The target is a PPOX class F420-dependent oxidoreductase from Chloroflexota, or possibly one domain of it.

Target sequence: MSGSPKPFVGLERQEYMSLTTFRKTGVPVSTPVWFAQAENRLYVLTDKKSGKVKRIRNNSAVTVAPCTSSGKLLGSAVEAQVRILPPEEESAAVRALNKKYSWKKKVFELMLVLQRSKRQNIYLEIVER

The starting design was a 63-residue minibinder with an acidic N-terminal loop and two helices.

Starting sequence: QDHDDDDDDDDEDDEEEEAIAEALAIHIAMIALAIKASGGKNAGEIVRFTYHFFIQYIRIMYQ

Modelled complex:
């Protein structure tokens, strides 16, 4: 029973997506990010104090597009909406990102321990708008 | 116009710059350790992977 159109079909089999967030002035800022798709949702791992989270708190409308690791666009942008997940809702995002990035996510977690930063990881949920 | 102060916090920017420099130092140390552990084998691949990983780490954490 396949059936539901996937709103993010252009992101299938992609390691990176270009996540575009917007400054208060409307100036776009695009960042290649890791992401995982589960059903009709995308999940992104980031830090609570990152620039993208600051921008999203002001304006949760974003775009996503497939890209290379260097940010070269591979397809069309899709308009989306972002929500910062509260801790009690993070389990699906954690599982999806662990499954997709496997050992790379463990290296990232090791870097967090080694840096001893007071920063806090959070997860974003992105849905088509 | 004077109400844009909450977008610019110089103390937080300084802390971020220090954190980025620390992350870079840790990545350089990881490169050195990985090259030593491999006996010098695959040094080019180790450097390339770690550099790419550092860039993505910065994107996740700061950008």
């Amino acid at each position: 029973m396949s059936g539901s159109p996937k709103p993010f079909v252009g992101l299938e089999r992609q390691e990176y997506m270009s996540l575009t967030t917007f400054r208060k002035t409307g100036v776009p800022v695009s960042t290649p990010v890791w992401f995982a798709q589960a059903e009709n949702r995308l999940y992104v791992l980031t830090d609570k104090k990152s620039g993208k989270v600051k921008r999203i708190r002001n304006n949760s409308a974003v775009t996503v597009a497939p890209c290379t690791s260097s940010g070269k666009l591979l397809g069309s942008a899709v308009e989306a909406q972002v929500r910062i997940l509260p801790p009690e809702e993070e389990s699906a995002a954690v599982r999806a990102l662990n499954k997709k990035y496997s050992w790379k996510k463990k290296v990232f977690e090791l870097m967090l321990v080694l840096q001893r930063s007071k920063r806090q990881n959070i997860y974003l949920e992105i849905v088509e708008r | 116009q004077d109400h844009d102060d909450d977008d610019d916090d110089d103390d937080e920017d300084d802390e971020e710059e220090e954190a980025i420099a620390e992350a870079l130092a840790i990545h350089i140390a990881m490169i050195a350790l990985a090259i030593k552990a491999s006996g010098g084998k695959n040094a080019g691949e180790i450097v390339r992977f770690t550099y790419h990983f550092f860039i993505q780490y910065i994107r996740i954490m700061y950008q």

The site on the target combined a largely hydrophobic helical face (Trp103, Val107, Phe108, Met111, Leu112, Leu114), neighboring Trp34 and Leu45, and a polar rim that included Lys52, Arg55, Gln115 and Arg119. The binder's first helix lay against Met111, Leu114 and Gln115, while its second ran from Trp103 toward Lys52.

All structures and outcomes here were computed from models of the interface, and none was measured. Each variant was made from the template, meaning the best design up to that point, and compared with it. Swapped residues always belong to the binder, and the residues they contact belong to the target.

## Variant 1: Asp6 to Pro, Ala19 to Gln

Asp6, in the acidic loop, formed a salt bridge with Lys24. Ala19, in the first helix, hydrogen-bonded to Gln115 through its backbone. Computed binding went up, and this variant became the template. Gln19 kept the backbone bond and Pro6 had no steady partner, so the salt bridge appeared dispensable, although the contacts did not explain the gain.

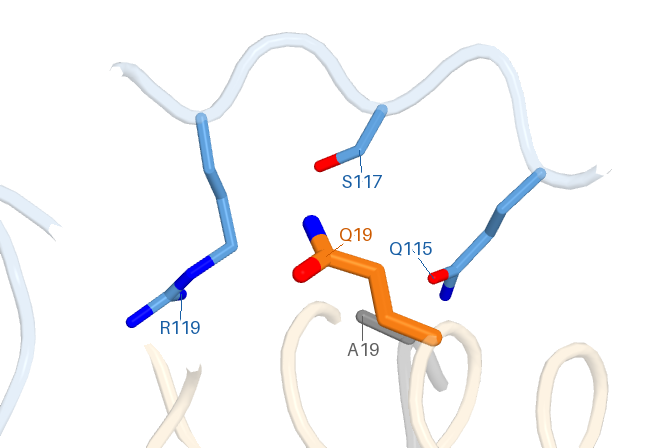
Ala19 to Gln near the target's Gln115, Ser117 and Arg119, with the old side chain gray, the new one orange and target residues blue. Here and below, any dashes link polar atoms that lie close in one sampled model; a bond that most other predictions lack is treated as absent in the text.

## Variant 2: Asp4 to Leu, Asp7 to Gly

Of these loop residues, Asp4 had no steady contact, while Asp7 rested against Lys54 and made a backbone hydrogen bond to it. The ranking was essentially unchanged, and the template stayed. Neither new residue held onto the target, suggesting that the Lys54 contact mattered little. Elsewhere, the binder's Phe53 traded Phe108 for Trp103, and its Tyr57 packed against Gln115.

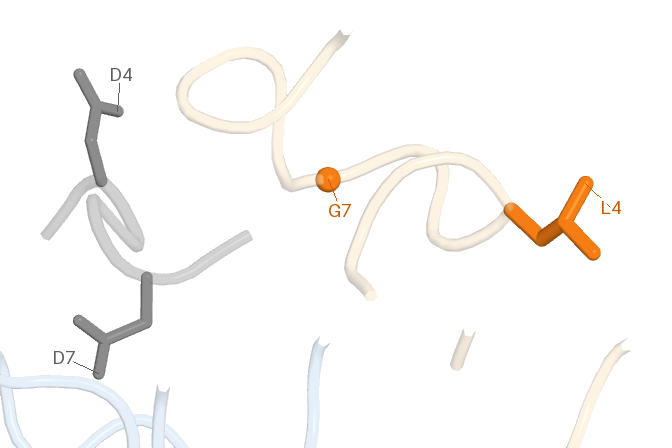
Asp7 to Gly and Asp4 to Leu, with the old binder overlaid on the new pose and no target residue close enough to draw.

## Variant 3: Met30 to Leu, Gln63 to Thr

Met30, in the first helix, lay against Met111. The terminal Gln63 bonded through its backbone to Gly51, Lys52 and Arg55. The calculation had no clear preference, so neither swap was kept. Leu30 found another hydrophobic partner in Leu114. Thr63 lost only the Gly51 bond, and the binder's Glu16 gained a salt bridge with Arg119; these shifts may have balanced out.

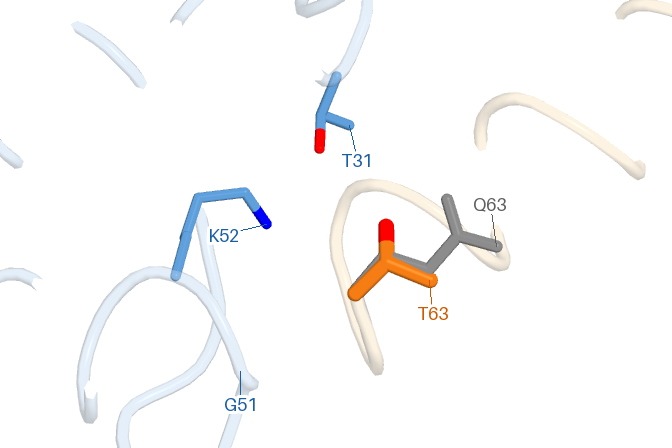
Gln63 to Thr beside the target's Thr31, Gly51 and Lys52.

## Variant 4: Asp7 to Tyr, Arg59 to Asn

Asp7 touched Lys54. Arg59, in the second helix, packed against Thr31 and Pro32, bonded to the backbone of Ser69, and used its own backbone to bond to Lys52. Computed binding held about level, leaving the template in place. Tyr7 made no lasting contact. Asn59 kept Thr31 and Lys52 and hydrogen-bonded to the Pro32 backbone, while the binder's His52 reached Ser69, plausibly compensating for the arginine.

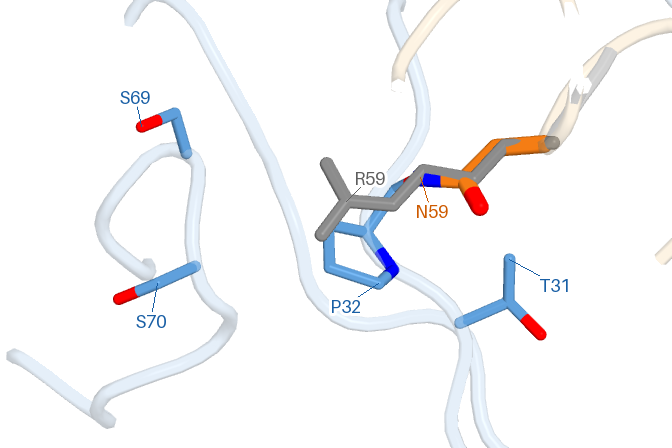
Arg59 to Asn near the target's Thr31, Pro32 and Ser69.

## Variant 5: Glu22 to His, Arg59 to Lys

Glu22, in the first helix, leaned on Gln115, and Arg59 spanned Thr31, Pro32 and Ser69. This pair was strongly disfavored by the calculation and was dropped. No reliable binding pose emerged. Lysine keeps arginine's charge with fewer hydrogen-bond donors, but the loss could not be assigned to either swap.

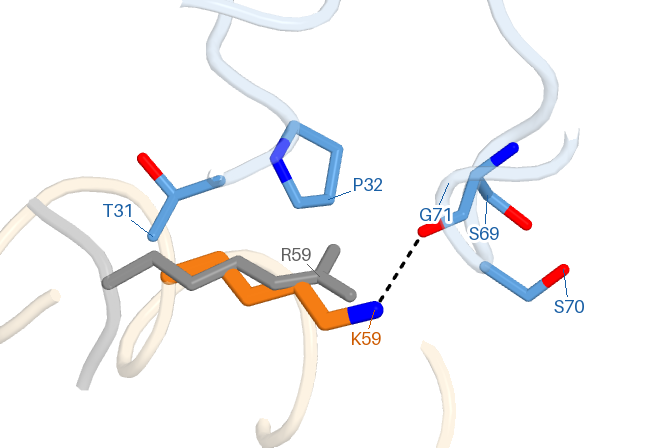
Arg59 to Lys near the target's Thr31, Pro32 and Ser69.

## Variant 6: Ile60 to Glu, Tyr62 to Leu

Near the end of the second helix, Ile60 nestled among Trp34, Leu45, Thr46 and Phe108, with backbone bonds to Thr46 and Asp47. Tyr62 lay against Arg119 and hydrogen-bonded to Gly51 and Gln115. The variant ranked far lower and was discarded. Its placement was uncertain. Burying a carboxylate in a hydrophobic pocket is costly, and leucine lacks tyrosine's hydroxyl, so both swaps may have hurt.

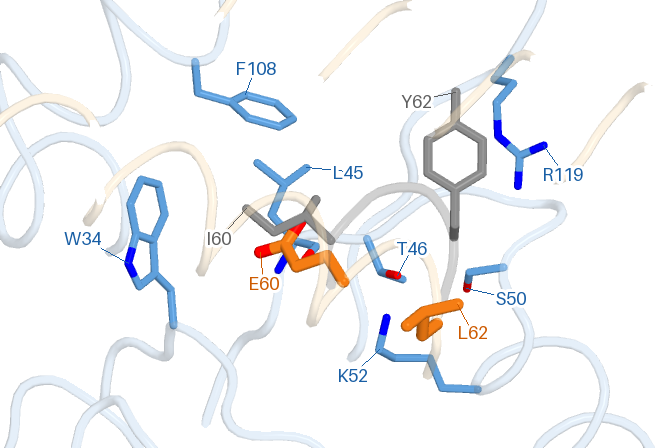
Ile60 to Glu and Tyr62 to Leu, overlaid on the template's pose near the target's Trp34, Leu45, Phe108 and Arg119.

## Variant 7: Met30 to Asp, Ile60 to Glu

Met30 covered Met111, and Ile60 filled the pocket by Trp34 and Phe108. Computed binding fell sharply, and the template stood. The model could not place this binder with confidence, probably because each swap offered a charge to a nonpolar surface.

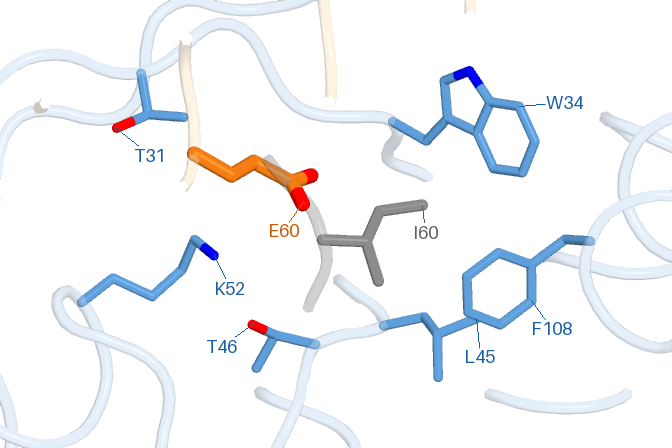
Ile60 to Glu, overlaid on the template's pose among the target's Trp34, Leu45, Thr46 and Phe108.

## Variant 8: Asp7 to Met, Ala23 to Tyr, Arg59 to Val

Asp7 contacted Lys54, Ala23 in the first helix grazed Met111 and Gln115, and Arg59 lay over Thr31 and Pro32. By the score, the result was far inferior, and it was set aside without a dependable pose. Position 7 had already tolerated replacement, making the other swaps likelier causes. Tyrosine may have crowded the target helix, and valine offers no side-chain hydrogen bond.

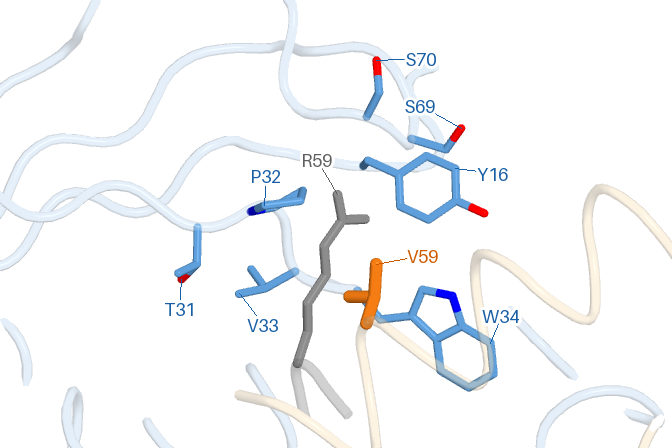
Arg59 to Val near the target's Thr31, Pro32, Trp34 and Ser69.

## Variant 9: His27 to Leu, Ile60 to Phe, Tyr62 to Trp

His27, in the first helix, had no steady partner in the template. Ile60 occupied its pocket, and Tyr62 touched Gly51, Gln115 and Arg119. The calculation heavily disfavored this combination, which was not kept. No convincing pose was found. Two larger side chains so close together may have kept the helix end from seating.

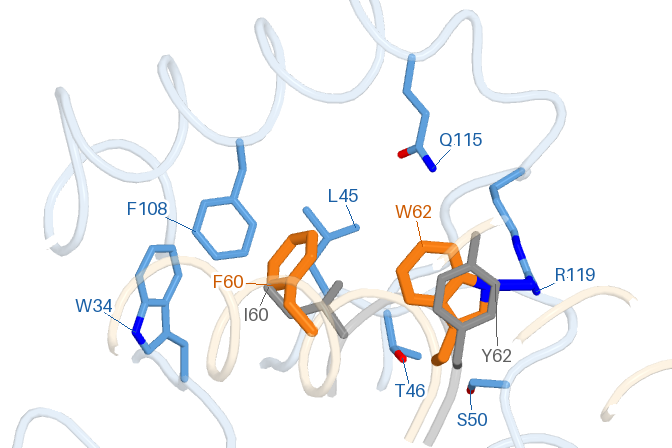
Ile60 to Phe and Tyr62 to Trp near the target's Trp34, Phe108, Gln115 and Arg119.

## Variant 10: Asp8 to Glu, Gln19 to Thr, Gln63 to Glu

Asp8, in the loop, only brushed Lys54. Gln19 bonded through its backbone to Gln115, as Gln63 did to Gly51, Lys52 and Arg55. The variant ranked lower, so the template remained. Thr19 and Glu63 preserved all those bonds, and Glu8 had no steady partner, leaving the decline unexplained by the contacts.

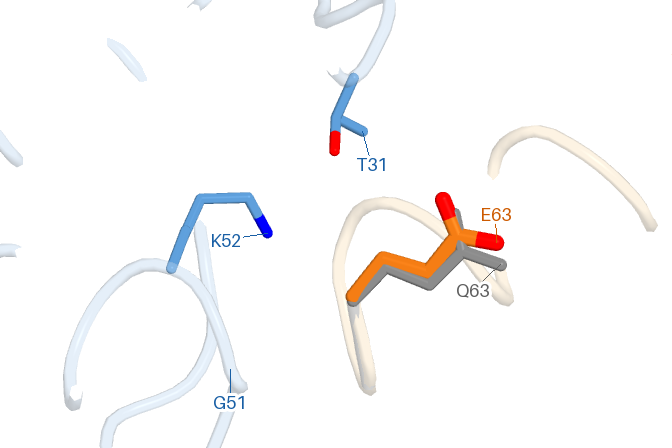
Gln63 to Glu beside the target's Thr31, Gly51 and Lys52.

## Variant 11: Phe53 to Leu, Ile60 to Val

Phe53, midway along the second helix, packed against Trp34, Val107 and Phe108. Ile60 shared Trp34 and Phe108 with it. Computed binding went down, and the pair was dropped. Leu53 exchanged Phe108 for Lys104, while Val60 kept its backbone bonds but no longer reached Trp34. Shrinking both side chains probably left this hydrophobic patch underfilled.

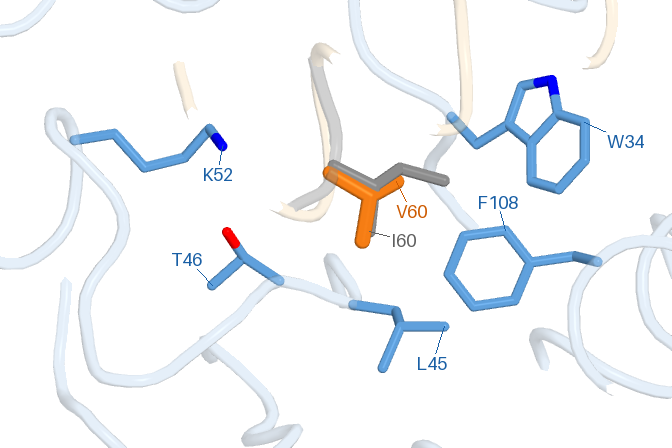
Ile60 to Val among the target's Trp34, Leu45, Thr46 and Phe108.

## Variant 12: Asp4 to Ala, Glu22 to Met

Asp4 had no lasting contact, and Glu22 rested on Gln115. This variant ranked about even with the template and did not replace it. Ala4 stayed free, and Met22 packed against Gln115, as did the binder's Tyr57. Position 22 apparently did not need a charge for that contact.

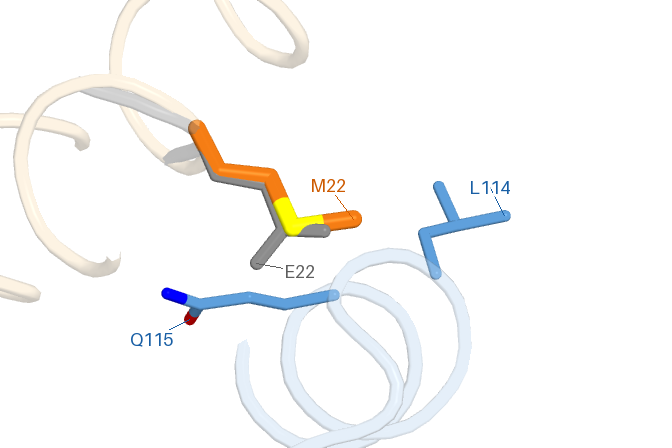
Glu22 to Met beside the target's Leu114 and Gln115.

## Variant 13: Ile60 to Met, Met61 to Trp

Ile60 sat in the Trp34 pocket. Its neighbor Met61 packed against Asp47, Phe108, Leu112 and Arg119, with a backbone bond to Arg119. The variant was much inferior by the score and was abandoned. Its pose was unreliable. Both swaps were hydrophobic, so shape was the likelier problem: methionine lacks isoleucine's branch, and tryptophan needs far more room than methionine.

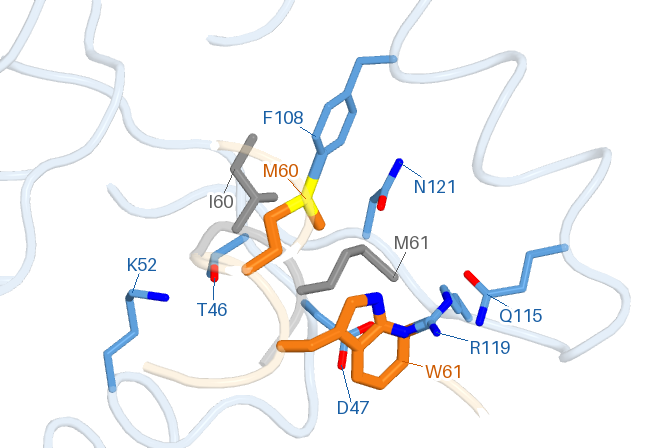
Ile60 to Met and Met61 to Trp near the target's Thr46, Asp47, Phe108 and Arg119.

## Variant 14: Glu12 to His, Ala23 to Phe, Ile26 to Lys

Glu12, in the loop, skimmed Lys54, and Ala23 lightly touched Met111 and Gln115. Ile26, in the first helix, packed against Met111, Leu114 and Gln115. Computed binding dropped steeply, and none of the swaps was retained. The binder had no trustworthy placement. A charge at 26 or a bulky ring at 23 could each have disrupted the first helix's packing.

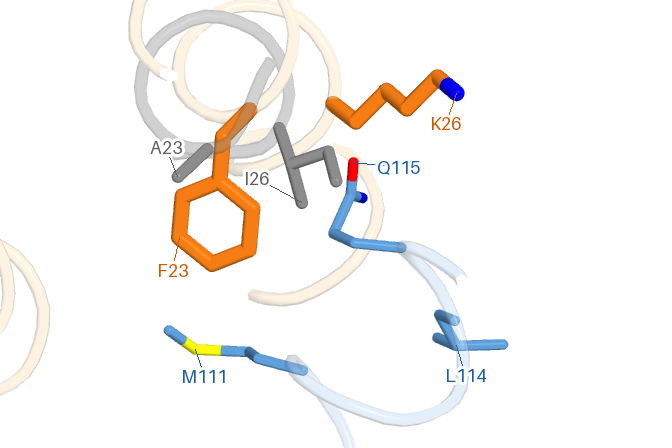
Ile26 to Lys and Ala23 to Phe near the target's Met111, Leu114 and Gln115.

## Variant 15: Asp7 to Glu, Arg59 to Lys, Ile60 to Met

Asp7 touched Lys54, Arg59 reached Thr31, Pro32 and Ser69, and Ile60 held the pocket and bonded to Thr46 and Asp47. The variant ranked far below the template, which stayed. Glu7 let go of Lys54, while Lys59 reproduced arginine's contacts. Met60 shifted toward Val33 and Lys52, losing its packing against Leu45 and Thr46 and its bond to Asp47. The binder's Met61 also stopped packing against Arg119. A poor fit at 60 was therefore the likeliest cause.

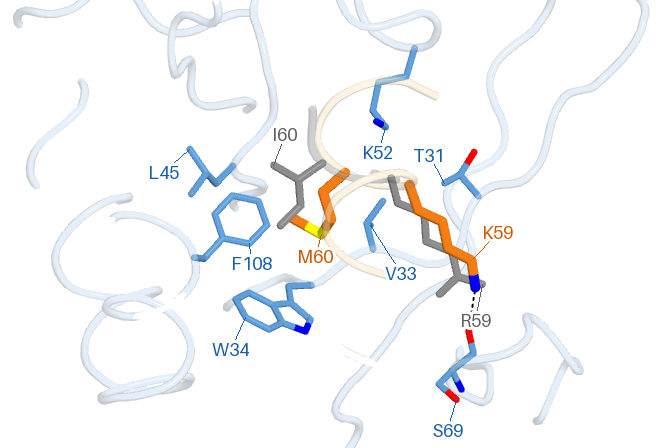
Ile60 to Met and Arg59 to Lys near the target's Thr31, Val33, Trp34, Leu45 and Phe108.

## Variant 16: Gln19 to Thr, Ile60 to Glu

Gln19 made a backbone bond to Gln115, and Ile60 lay among Trp34, Leu45, Thr46 and Phe108. The calculation strongly disfavored the pair, and it went no further. No credible pose formed. Thr19 had been compatible with a pose in variant 10, so suspicion fell mainly on the charge at 60.

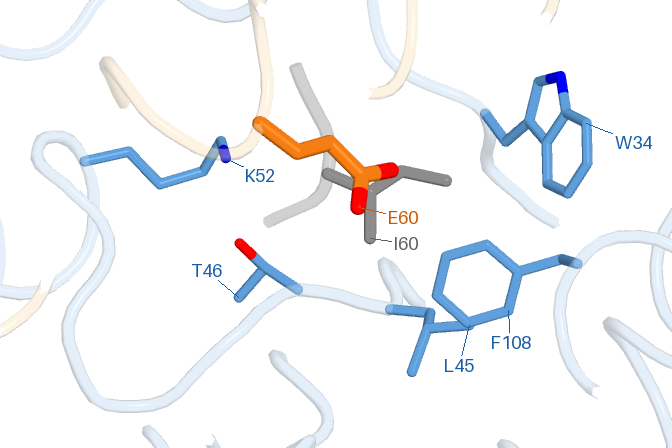
Ile60 to Glu, overlaid on the template's pose beside the target's Trp34, Leu45 and Phe108.

## Variant 17: Ala23 to Tyr, Phe49 to Asp

Ala23 sat just within reach of Met111 and Gln115. Phe49, in the second helix, packed against Trp103. Computed binding went far down, and the template was unchanged. As with the earlier aromatics at 23, the model found no secure pose, though replacing the ring against Trp103 with an acid could equally have been responsible.

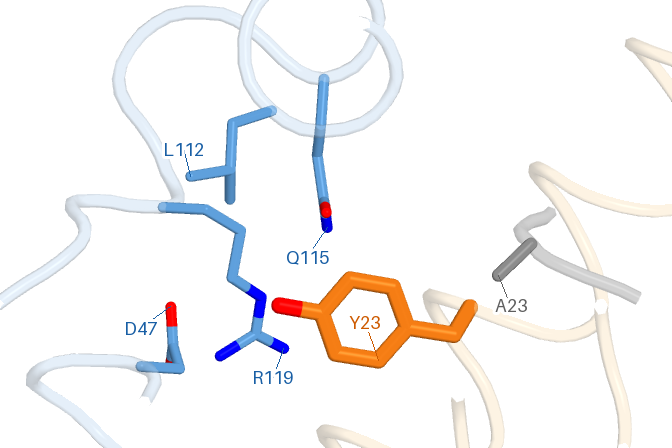
Ala23 to Tyr near the target's Leu112, Gln115 and Arg119.

## Variant 18: Thr50 to Phe, Met61 to Leu, Gln63 to Val

Thr50, in the second helix, had no steady contact. Met61 touched Asp47, Phe108, Leu112 and Arg119, and Gln63 bonded through its backbone to Gly51, Lys52 and Arg55. The calculation favored this variant, and it became the template. Phe50 had no steady partner either, Leu61 kept all but the Asp47 contact, and Val63 preserved the backbone bonds. The binder's Glu16 gained a salt bridge with Arg119, and its Tyr57 bonded to the Met111 backbone. The binder may have seated more closely, but no single swap could be credited.

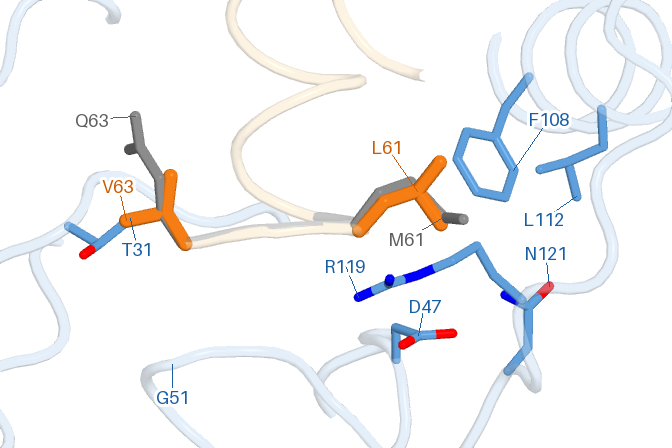
Met61 to Leu and Gln63 to Val near the target's Thr31, Gly51, Phe108, Leu112 and Arg119.

## Variant 19: Phe53 to Leu, Arg59 to Asn

Phe53 lay against Trp34, Val107 and Phe108, while Arg59 contacted Thr31, Pro32, Lys52 and Ser69. The variant ranked higher and took over as the template. Leu53 kept all three partners, and the binder's Phe49 and Phe50 now packed against Val107, although its Leu61 lost Phe108. Asn59 again bonded to the Pro32 backbone, with the binder's His52 reaching Ser69. The smaller leucine may have let the two rings approach. Its different fate in variant 11 could have reflected the accompanying Val60 or the earlier template.

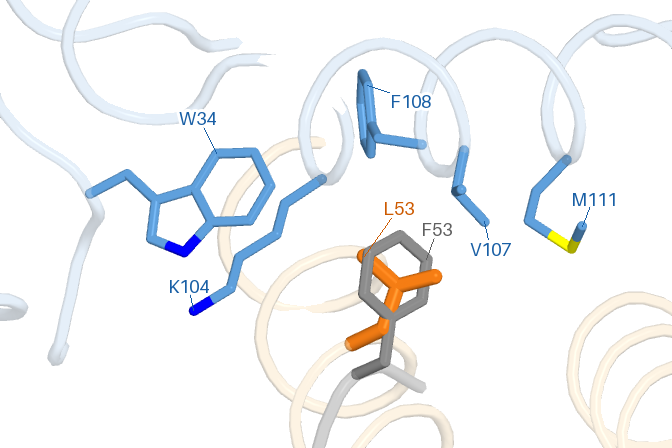
Phe53 to Leu among the target's Trp34, Val107 and Phe108.

## The resulting design

Variant 19 was the best overall, ranking far above the start with a confidently predicted interface. It carried Pro6, Gln19, Phe50, Leu53, Asn59, Leu61 and Val63.

Final sequence: QDHDDPDDDDDEDDEEEEQIAEALAIHIAMIALAIKASGGKNAGEIVRFFYHLFIQYINILYV

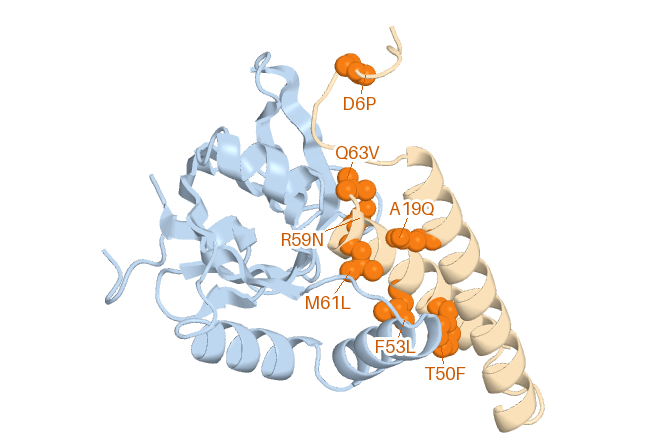
The whole final complex, with the target pale blue, the binder pale orange and side chains that differ from the start as orange spheres.

## What the predictions favored

The predictions favored a second helix anchored by Ile60 in the pocket of the target's Trp34, Leu45, Thr46 and Phe108. Every variant that replaced it ranked lower, although each also carried another swap. Around it, the best design placed leucines at 53 and 61, phenylalanines at 49 and 50 against the target's Val107, and Tyr57 across the target's Phe108, Met111 and Leu112. On the first helix, hydrophobic Ile26 and Met30 covered the target's Met111 and Leu114, and position 23 stayed small.

At the rim, the modelled interface used polar side chains: the binder's Gln56 and Asn59 bonded to target backbone at Pro32, its His52 to Ser69, and its Glu16 to Arg119. Binder residues 59 to 63 supplied backbone hydrogen bonds, with Tyr62 also resting on the target's Arg119. The acidic loop appeared to contribute little.

Since swaps always came in groups, the warnings remain inferences. The calculation disfavored variants with charges at binder positions 26, 30, 49 or 60, aromatics at 23, or extra bulk at 60 to 62.